Designing a nanobody against an ester cyclase

The target was an ester cyclase from the Terrabacteria group, possibly one domain of the full protein. Its site combined loops rich in proline and hydrophobic residues with neighbouring helical surface.

Target sequence: MTVADIKSIAHQWTALWNAGSDLAVLDELVAPDFVSHSAPPGLPAGPEGVKAWVHIFKTAFPDVYSVVDDVIAEGDRVVERFHAGGTHRGDFFGIPPTGRSGEISGINIFRVVDGKVVEHWGNSDDMGLMQQLGVIPAMG

Starting nanobody: QVQLQESGGGLVQAGGSLRLSCAASGNIDGFKFVGWYRQAPGKEREFVAAILGSWMTFYADSVKGRFTISRDNAKNTVYLQMNSLKPEDTAVYYCASNLGEYWGQGTQVTVSS

A model of the two together, with the target as the first chain:
């Protein structure tokens, strides 16, 4: 795979985290033995787990949007910097809808084998999200 | 119907450790987002740590790296492991769930120098 081919993985992943996205691409994008070190526990294995993961966020934030801000690739690794946001209008892990909007940034790292994502590490400003939604107090 | 019971408070020397427990009873379907708060004498109640499910954890800057929140879903219990305790950690610690809808009675933590 070229560097451009590997970088497209990050763009395809981030596109899933948008209102109206088609999740069928996950069957080709994500390996059956996929592992995320950042996903919620209890999700199905492989592509079905990622579909369930995206569905949780689309339910909570029906207007979710996600934007790739930067992509770096080296070897079998792809790193993306992104921002994402939406309005909290549905259930979010037992938190009832607040009606508030939030926007956060984060980083994802993907390990790619044979054109498929096999491993994922992610970090995002989850504290900032909770503060913007009013679930955790802000500093002022 | 949901009741929260804190335990594990006490007196400890600076640099010591304590583990607080927050046990839930009754219908716990709403016991997914649980937080620890503390209130020192003459101060406002402040956020300490929170856990969403078994997944996302959140910490106030003053405790990050020293305190660890965790949960045992089989026991319907959330824990706050407090290491490297300082006198400024002295407070009544409260467990809360469902955006503060349910609160425990509090447990005293006193850290002596």
């Amino acid at each position: 795979m070229t560097v451009a081919d590997i970088k497209s993985i990050a763009h395809q992943w981030t596109a899933l985290w948008n209102a109206g996205s088609d999740l069928a691409v996950l069957d080709e994008l994500v390996a059956p033995d996929f592992v995320s070190h950042s996903a919620p526990p209890g999700l199905p294995a492989g592509p079905e787990g990622v579909k369930a993961w995206v569905h949780i966020f689309k339910t909570a934030f029906p207007d979710v949007y996600s934007v790739v801000d930067d992509v770096i690739a080296e070897g079998d690794r792809v790193v993306e910097r992104f921002h994402a946001g939406g309005t909290h209008r549905g259930d979010f892990f037992g938190i009832p809808p607040t009606g508030r909007s939030g926007e956060i940034s984060g980083i994802n790292i993907f390990r790619v084998v044979d054109g498929k994502v096999v491993e994922h590490w992610g970090n995002s400003d989850d504290m900032g999200l909770m503060q913007q939604l009013g679930v955790i107090p802000a500093m002022g | 119907q949901v009741q929260l019971q804190e335990s594990g408070g006490g007196l400890v020397q600076a640099g010591g450790s304590l583990r607080l427990s927050c046990a839930a009873s009754g219908n716990i379907d709403g016991f997914k987002f649980v937080g620890w708060y503390r209130q020192a004498p003459g101060k406002e109640r402040e956020f300490v740590a929170a856990i969403l499910g078994s997944w996302m954890t959140f910490y106030a800057d003053s405790v990050k790296g020293r305190f660890t929140i965790s949960r045992d879903n089989a026991k319907n219990t959330v824990y706050l492991q407090m290491n490297s305790l300082k006198p400024e950690d002295t407070a009544v610690y409260y467990c809360a769930s469902n955006l503060g809808e349910y609160w425990g009675q509090g447990t005293q933590v006193t850290v002596s120098s």

All structures and binding effects described here were computed, not measured. Residues are numbered sequentially along each chain, rather than by an antibody scheme. Every swap was made in the binder, and each candidate was built from and compared with the best design so far, the current lead.

Leu52→Gly, Trp55→Phe and Tyr59→Ser together left predicted binding severely impaired. In the starting design, CDR2 residue Leu52 lay against the target's Phe93 and Ile95, while Tyr59 only grazed its Met127. Trp55 hydrogen-bonded to the target's Ser38 backbone and packed against its Ala39, Pro40, Pro41, Phe57 and Phe93. The candidate had no reliable pose, perhaps because so much packing surface had been removed.

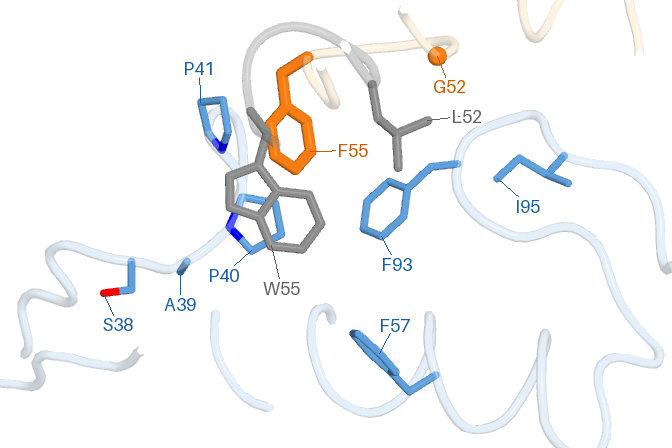
Trp55→Phe and Leu52→Gly near target Ser38 to Pro41, Phe57, Phe93 and Ile95, with old side chains gray, new ones orange and target residues blue. These views use one predicted model apiece and draw its polar contacts as dashes; the discussion ignores those that don't recur across predictions.

With Gly30→Thr, Met56→Arg and Asn98→Gly, engagement with the target was predicted to be enhanced. In CDR2, Met56 had simply rested on the target's Asp126, whereas Arg56 formed a salt bridge with it and a hydrogen bond to the target's Ser38 backbone. Binder positions 30 and 98 made no steady contact before or after, though CDR3 residue Leu99 now reached the target's Thr98. Charge pairing was a plausible explanation, but no swap was tested alone. This became the current lead.

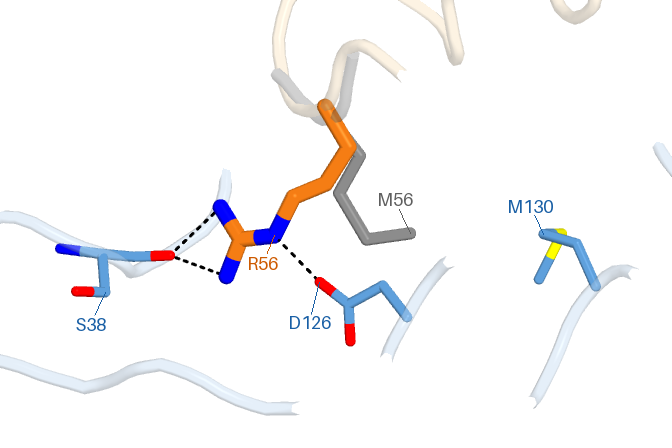
Met56→Arg beside target Ser38, Asp126 and Met130.

Relative to the current lead, Leu52→Met with Gly100→Leu strengthened the modelled association. Met52 kept the packing on the target's Phe93 but gave up its Ile95, and CDR3 position 100 had no steady contact in either form. Elsewhere, binder Phe33 gained target Met130 and binder Leu99 gained target Pro96, suggesting that the hydrophobic surfaces had settled together better. Both swaps were carried forward.

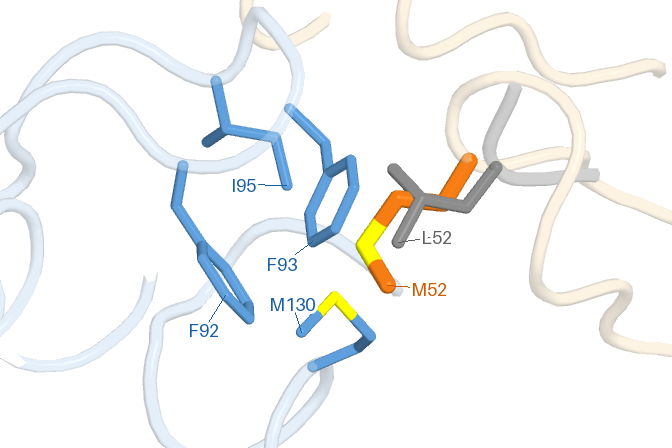
Leu52→Met among target Phe92, Phe93, Ile95 and Met130.

Binding-wise, the Arg56→Lys candidate was essentially unchanged in the prediction. Lysine lost the hydrogen bond to the target's Ser38 but packed on its Asp126 and kept the salt bridge, so the positive charge seemed to matter more than that bond. Arginine stayed.

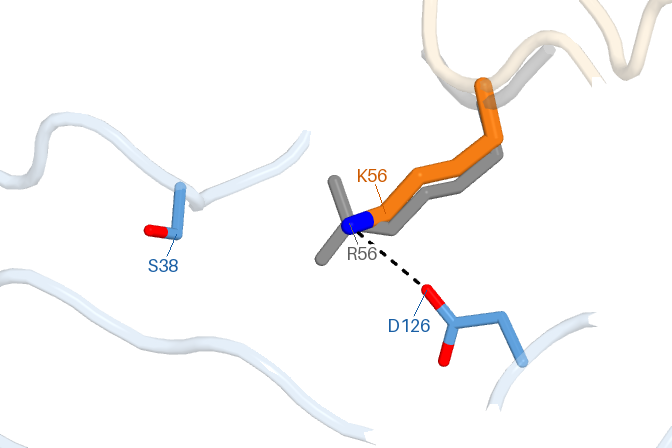
Arg56→Lys beside target Ser38 and Asp126.

When the binder took on Ser54→Met, Trp55→Phe and Arg56→Tyr, its predicted engagement fell sharply. Ser54 had only brushed the target's Pro41, but the other swaps removed the tryptophan ring and the charge facing the target's Asp126. No dependable pose emerged, and the blame could not be divided.

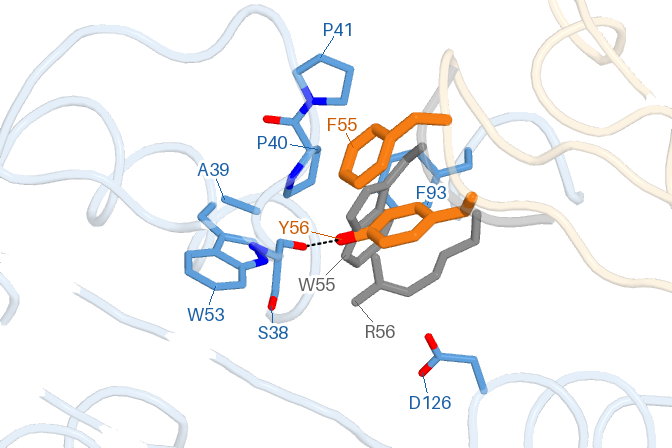
Trp55→Phe and Arg56→Tyr near target Ser38 to Pro41, Trp53, Phe93 and Asp126.

Phe33→Val with Met52→Leu weakened the computed association. In CDR1, Phe33 had spanned the target's Ile95, Met130, Val135 and Ile136, but valine reached only Ile95. Leu52 traded the target's Phe93 for its Ile95 and Met130. Binder Trp55 also shifted, losing target Ser38 and Ala39 while gaining Phe92 and Asp126. Valine was probably too short for this broad patch, though the leucine may have contributed.

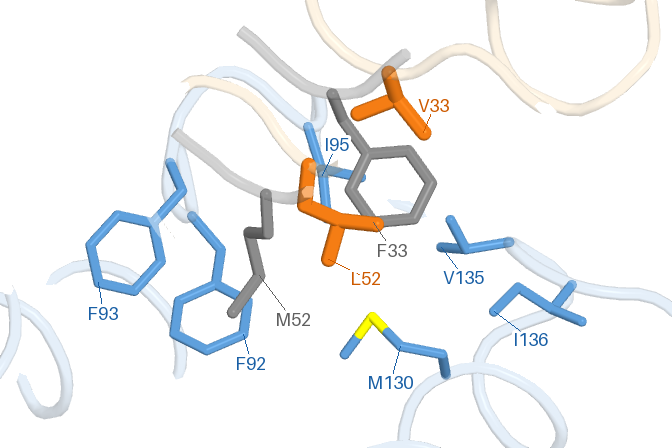
Phe33→Val and Met52→Leu among target Phe93, Ile95, Met130, Val135 and Ile136.

Predicted binding of the Phe58→Met candidate was impaired. In CDR2, Phe58 had covered the target's Asp126, Met127, Met130 and Ile136. Methionine kept all but Ile136, suggesting that a flexible chain filled this space less well than a flat ring.

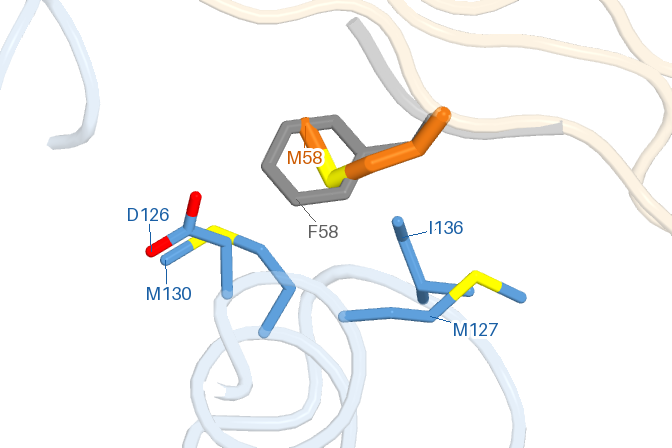
Phe58→Met against target Asp126, Met127, Met130 and Ile136.

With Phe58→Trp, engagement was expected to be greatly reduced. Tryptophan touched the same target residues as phenylalanine, so the contacts did not explain the loss. The larger ring may have fitted awkwardly.

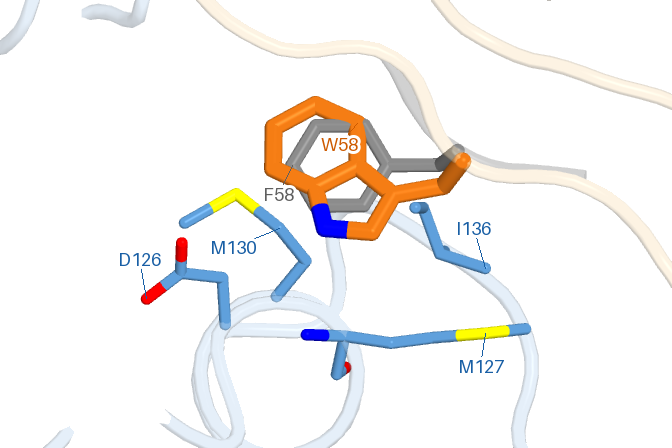
Phe58→Trp against target Asp126, Met127, Met130 and Ile136.

Relative to the current lead, Thr30→Gln with Lys32→Asn did not appreciably alter the modelled association. In CDR1, position 30 lost a faint touch on the target's Gly94, while Asn32 lay against its Phe93 and Gly94 as lysine had. A charge at 32 therefore appeared unnecessary. Neither swap was kept.

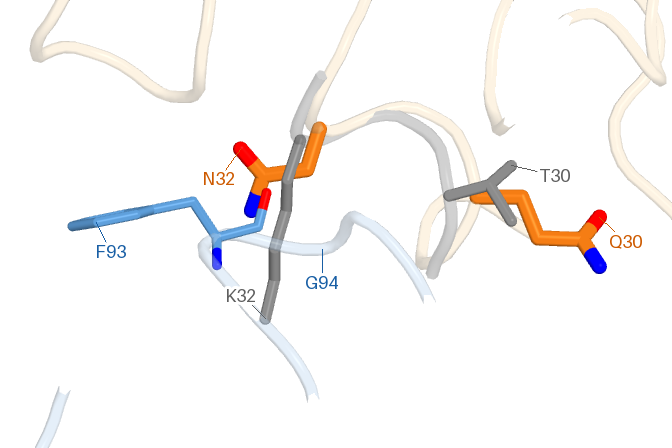
Lys32→Asn and Thr30→Gln near target Phe93 and Gly94.

The Ala50→Lys candidate was predicted to bind far more weakly. This CDR2 alanine had sat just within reach of the target's Ile136, and with lysine no credible pose was found. A long, charged side chain probably could not be accommodated beside that hydrophobic surface.

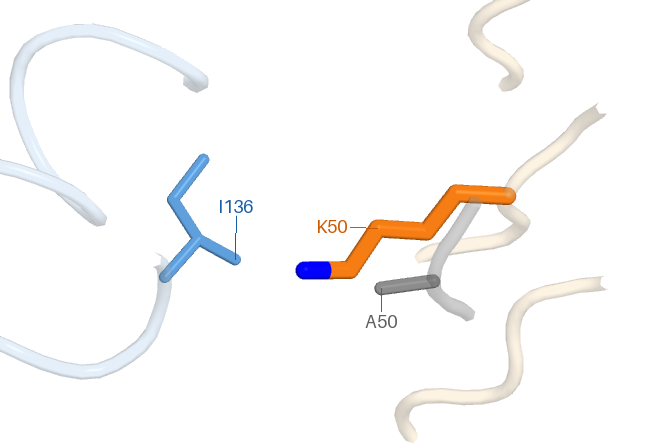
Ala50→Lys beside target Ile136.

Once the binder carried Lys32→Leu and Phe33→Pro, its computed engagement was heavily impaired. Leu32 left the target's Phe93 and Gly94 and only skimmed its Pro96, while Pro33 retained just Val135 of the target patch. The pose shifted, and binder Trp55 lost target Ser38, Ala39 and Phe57. Proline lacks both an aromatic ring and a backbone NH, and either absence could have unsettled the interface.

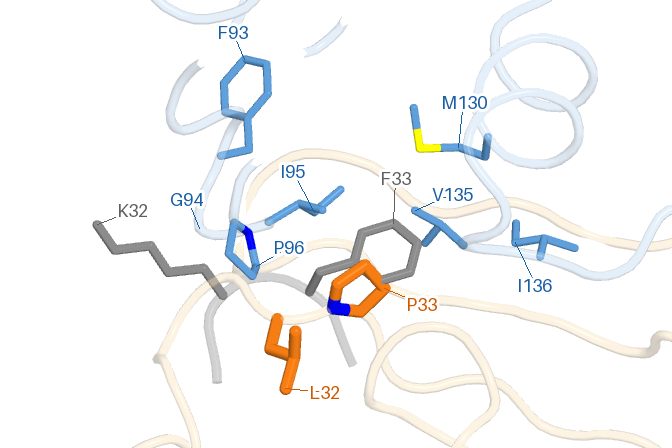
Phe33→Pro and Lys32→Leu near target Phe93 to Pro96, Met130, Val135 and Ile136.

Trp55→Leu greatly weakened the predicted association. No trustworthy pose remained, and this time the swap at 55 stood alone. Leucine is hydrophobic but offers neither a broad face for the target's Pro40, Pro41, Phe57 and Phe93 nor a side-chain donor for its Ser38 backbone. The phenylalanine in earlier candidates was likewise smaller and lacked that donor.

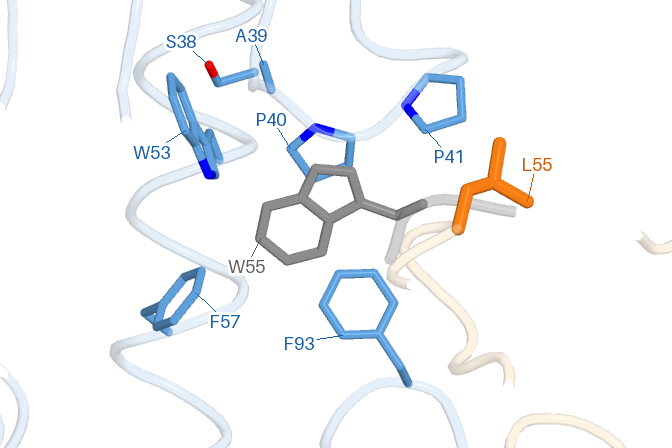
Trp55→Leu, laid onto the earlier design's pose, near target Ser38 to Pro41, Trp53, Phe57 and Phe93.

Binding-wise, the Ser54→Asp candidate was modelled as impaired. Both residues made only glancing contact with the target's Pro41, so the contacts offered no explanation. An unpaired negative charge near a nonpolar surface may have been costly.

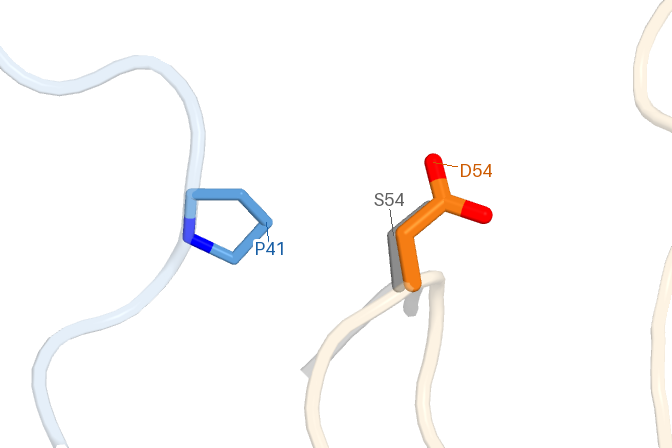
Ser54→Asp beside target Pro41.

With Ser54→Ala and Arg56→Lys, engagement was expected to be preserved. Alanine grazed the target's Pro41 as serine had, and lysine again paired with its Asp126. Since lysine alone had made little difference, the serine hydroxyl seemed dispensable. The current lead stayed.

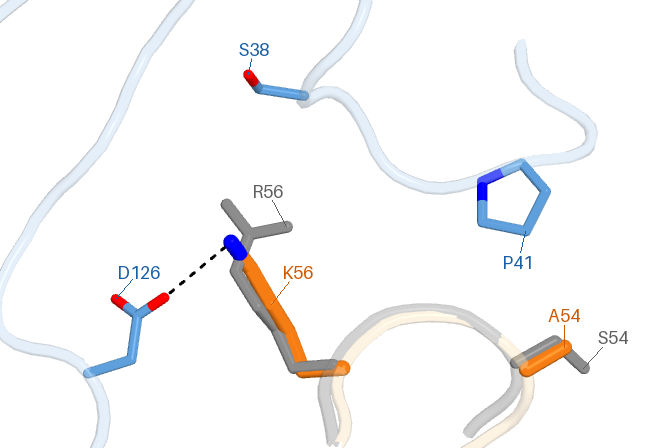
Arg56→Lys and Ser54→Ala near target Ser38, Pro41 and Asp126.

Relative to the current lead, Leu99→Gly strengthened the predicted association. The CDR3 leucine had packed on the target's Pro96, Thr98 and Val135, whereas glycine only lightly touched its Ile95 and Val135. Meanwhile, binder Trp55 gained a hydrogen bond to the target's Ala39 backbone. Removing bulk or freeing the loop may have let the binder seat better, despite the lost packing. This candidate became the current lead.

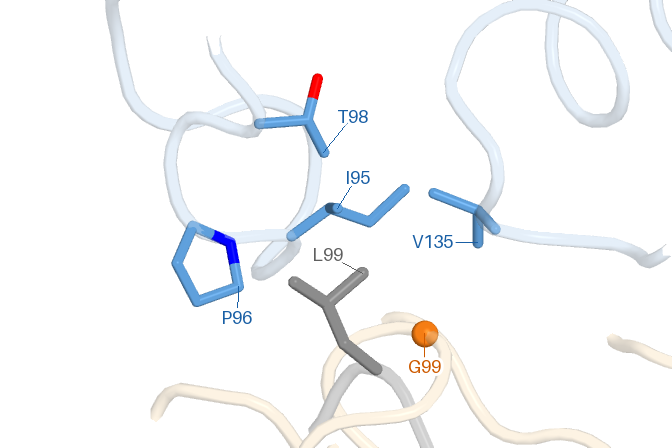
Leu99→Gly near target Ile95, Pro96, Thr98 and Val135.

The candidate carrying Phe33→Thr and Phe58→Trp was impaired in predicted binding. By now, Phe33 shared a backbone-to-backbone hydrogen bond with the target's Phe93. Threonine kept it and added another to that backbone, but retained only Ile95 of the target's hydrophobic patch. Trp58 preserved the contacts of Phe58, while binder Trp55 lost its bond to target Ala39. The added polar contact apparently could not offset the other changes.

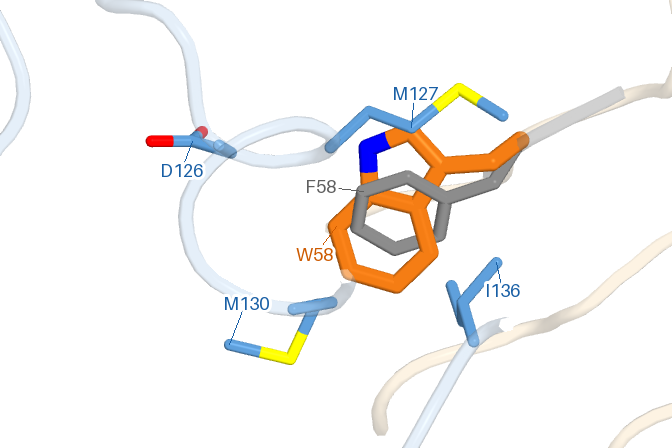
Phe58→Trp against target Asp126, Met127, Met130 and Ile136.

When the binder took on Asp29→Asn and Phe33→Leu, its modelled engagement dropped steeply. Position 29 in CDR1 lost only a marginal touch on the target's Gly94. Leu33 held the target's Ile95 and Val135 but lost its Met130, its Ile136 and the backbone bond to its Phe93. The missing ring was the likelier cause, though it was not isolated.

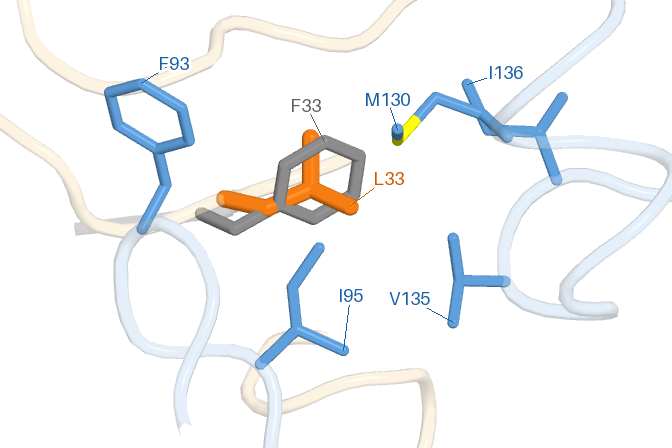
Phe33→Leu among target Phe93, Ile95, Met130, Val135 and Ile136.

Phe58→Val weakened the computed association by a large margin. Valine reached the target's Asp126 and Met127 but not its Met130 or Ile136. In the binder, Phe33 also lost target Ile136 and framework Tyr37 lost target Pro137, although Phe47 gained target Met127. Shortening this side chain seemed to loosen the packing around it.

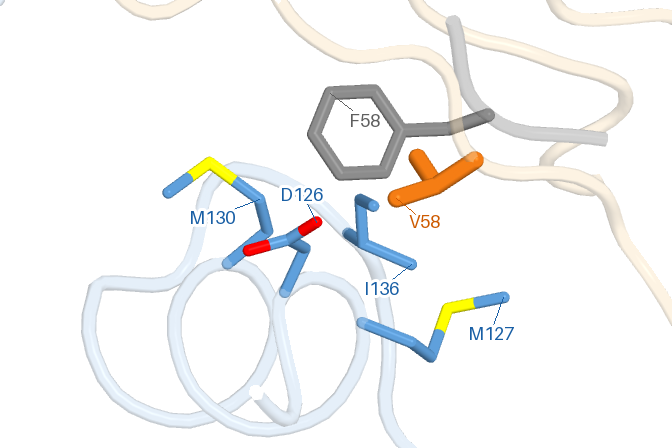
Phe58→Val near target Asp126, Met127, Met130 and Ile136.

The best design overall carried Gly30→Thr, Leu52→Met, Met56→Arg, Asn98→Gly, Leu99→Gly and Gly100→Leu. It was predicted to bind far better than the start, with a confidently modelled interface.

Final nanobody: QVQLQESGGGLVQAGGSLRLSCAASGNIDTFKFVGWYRQAPGKEREFVAAIMGSWRTFYADSVKGRFTISRDNAKNTVYLQMNSLKPEDTAVYYCASGGLEYWGQGTQVTVSS

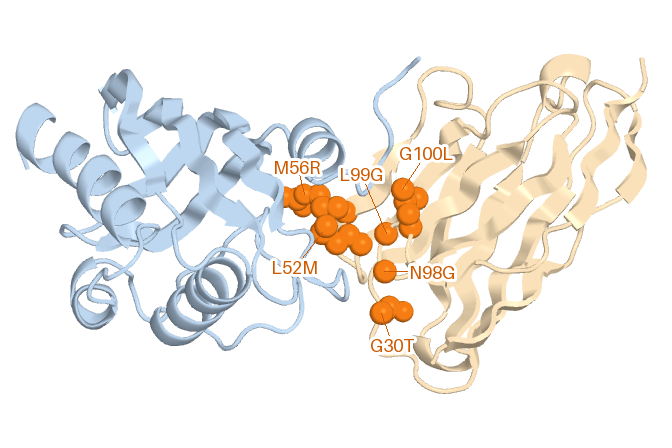
The whole final complex, with the target pale blue, the binder pale orange and side chains that differ from the start as orange spheres.

For this target, the predictions favored a core of aromatic binder residues. Trp55 lay against the target's proline-rich loop, Phe57 and Phe93, and hydrogen-bonded to its Ser38 and Ala39 backbones. Phe58 fitted over target Asp126, Met127, Met130 and Ile136, where smaller, more flexible and larger replacements all fared worse. Phe33 spanned target Ile95, Met130, Val135 and Ile136, and every candidate replacing it lost ground, though always alongside another swap.

Around that core, the predictions favored arginine or lysine at binder position 56 to pair with target Asp126, and glycine over leucine at 99. Binder Met52, arriving with Leu100, suited target Phe93 and Met130, while framework Tyr37 and Phe47 covered the target's Val135 to Pro137 stretch. Small, neutral residues suited binder positions 50 and 54. The changes to avoid, by these predictions, were lysine at 50, aspartate at 54 and any resizing of the rings at 33, 55 and 58.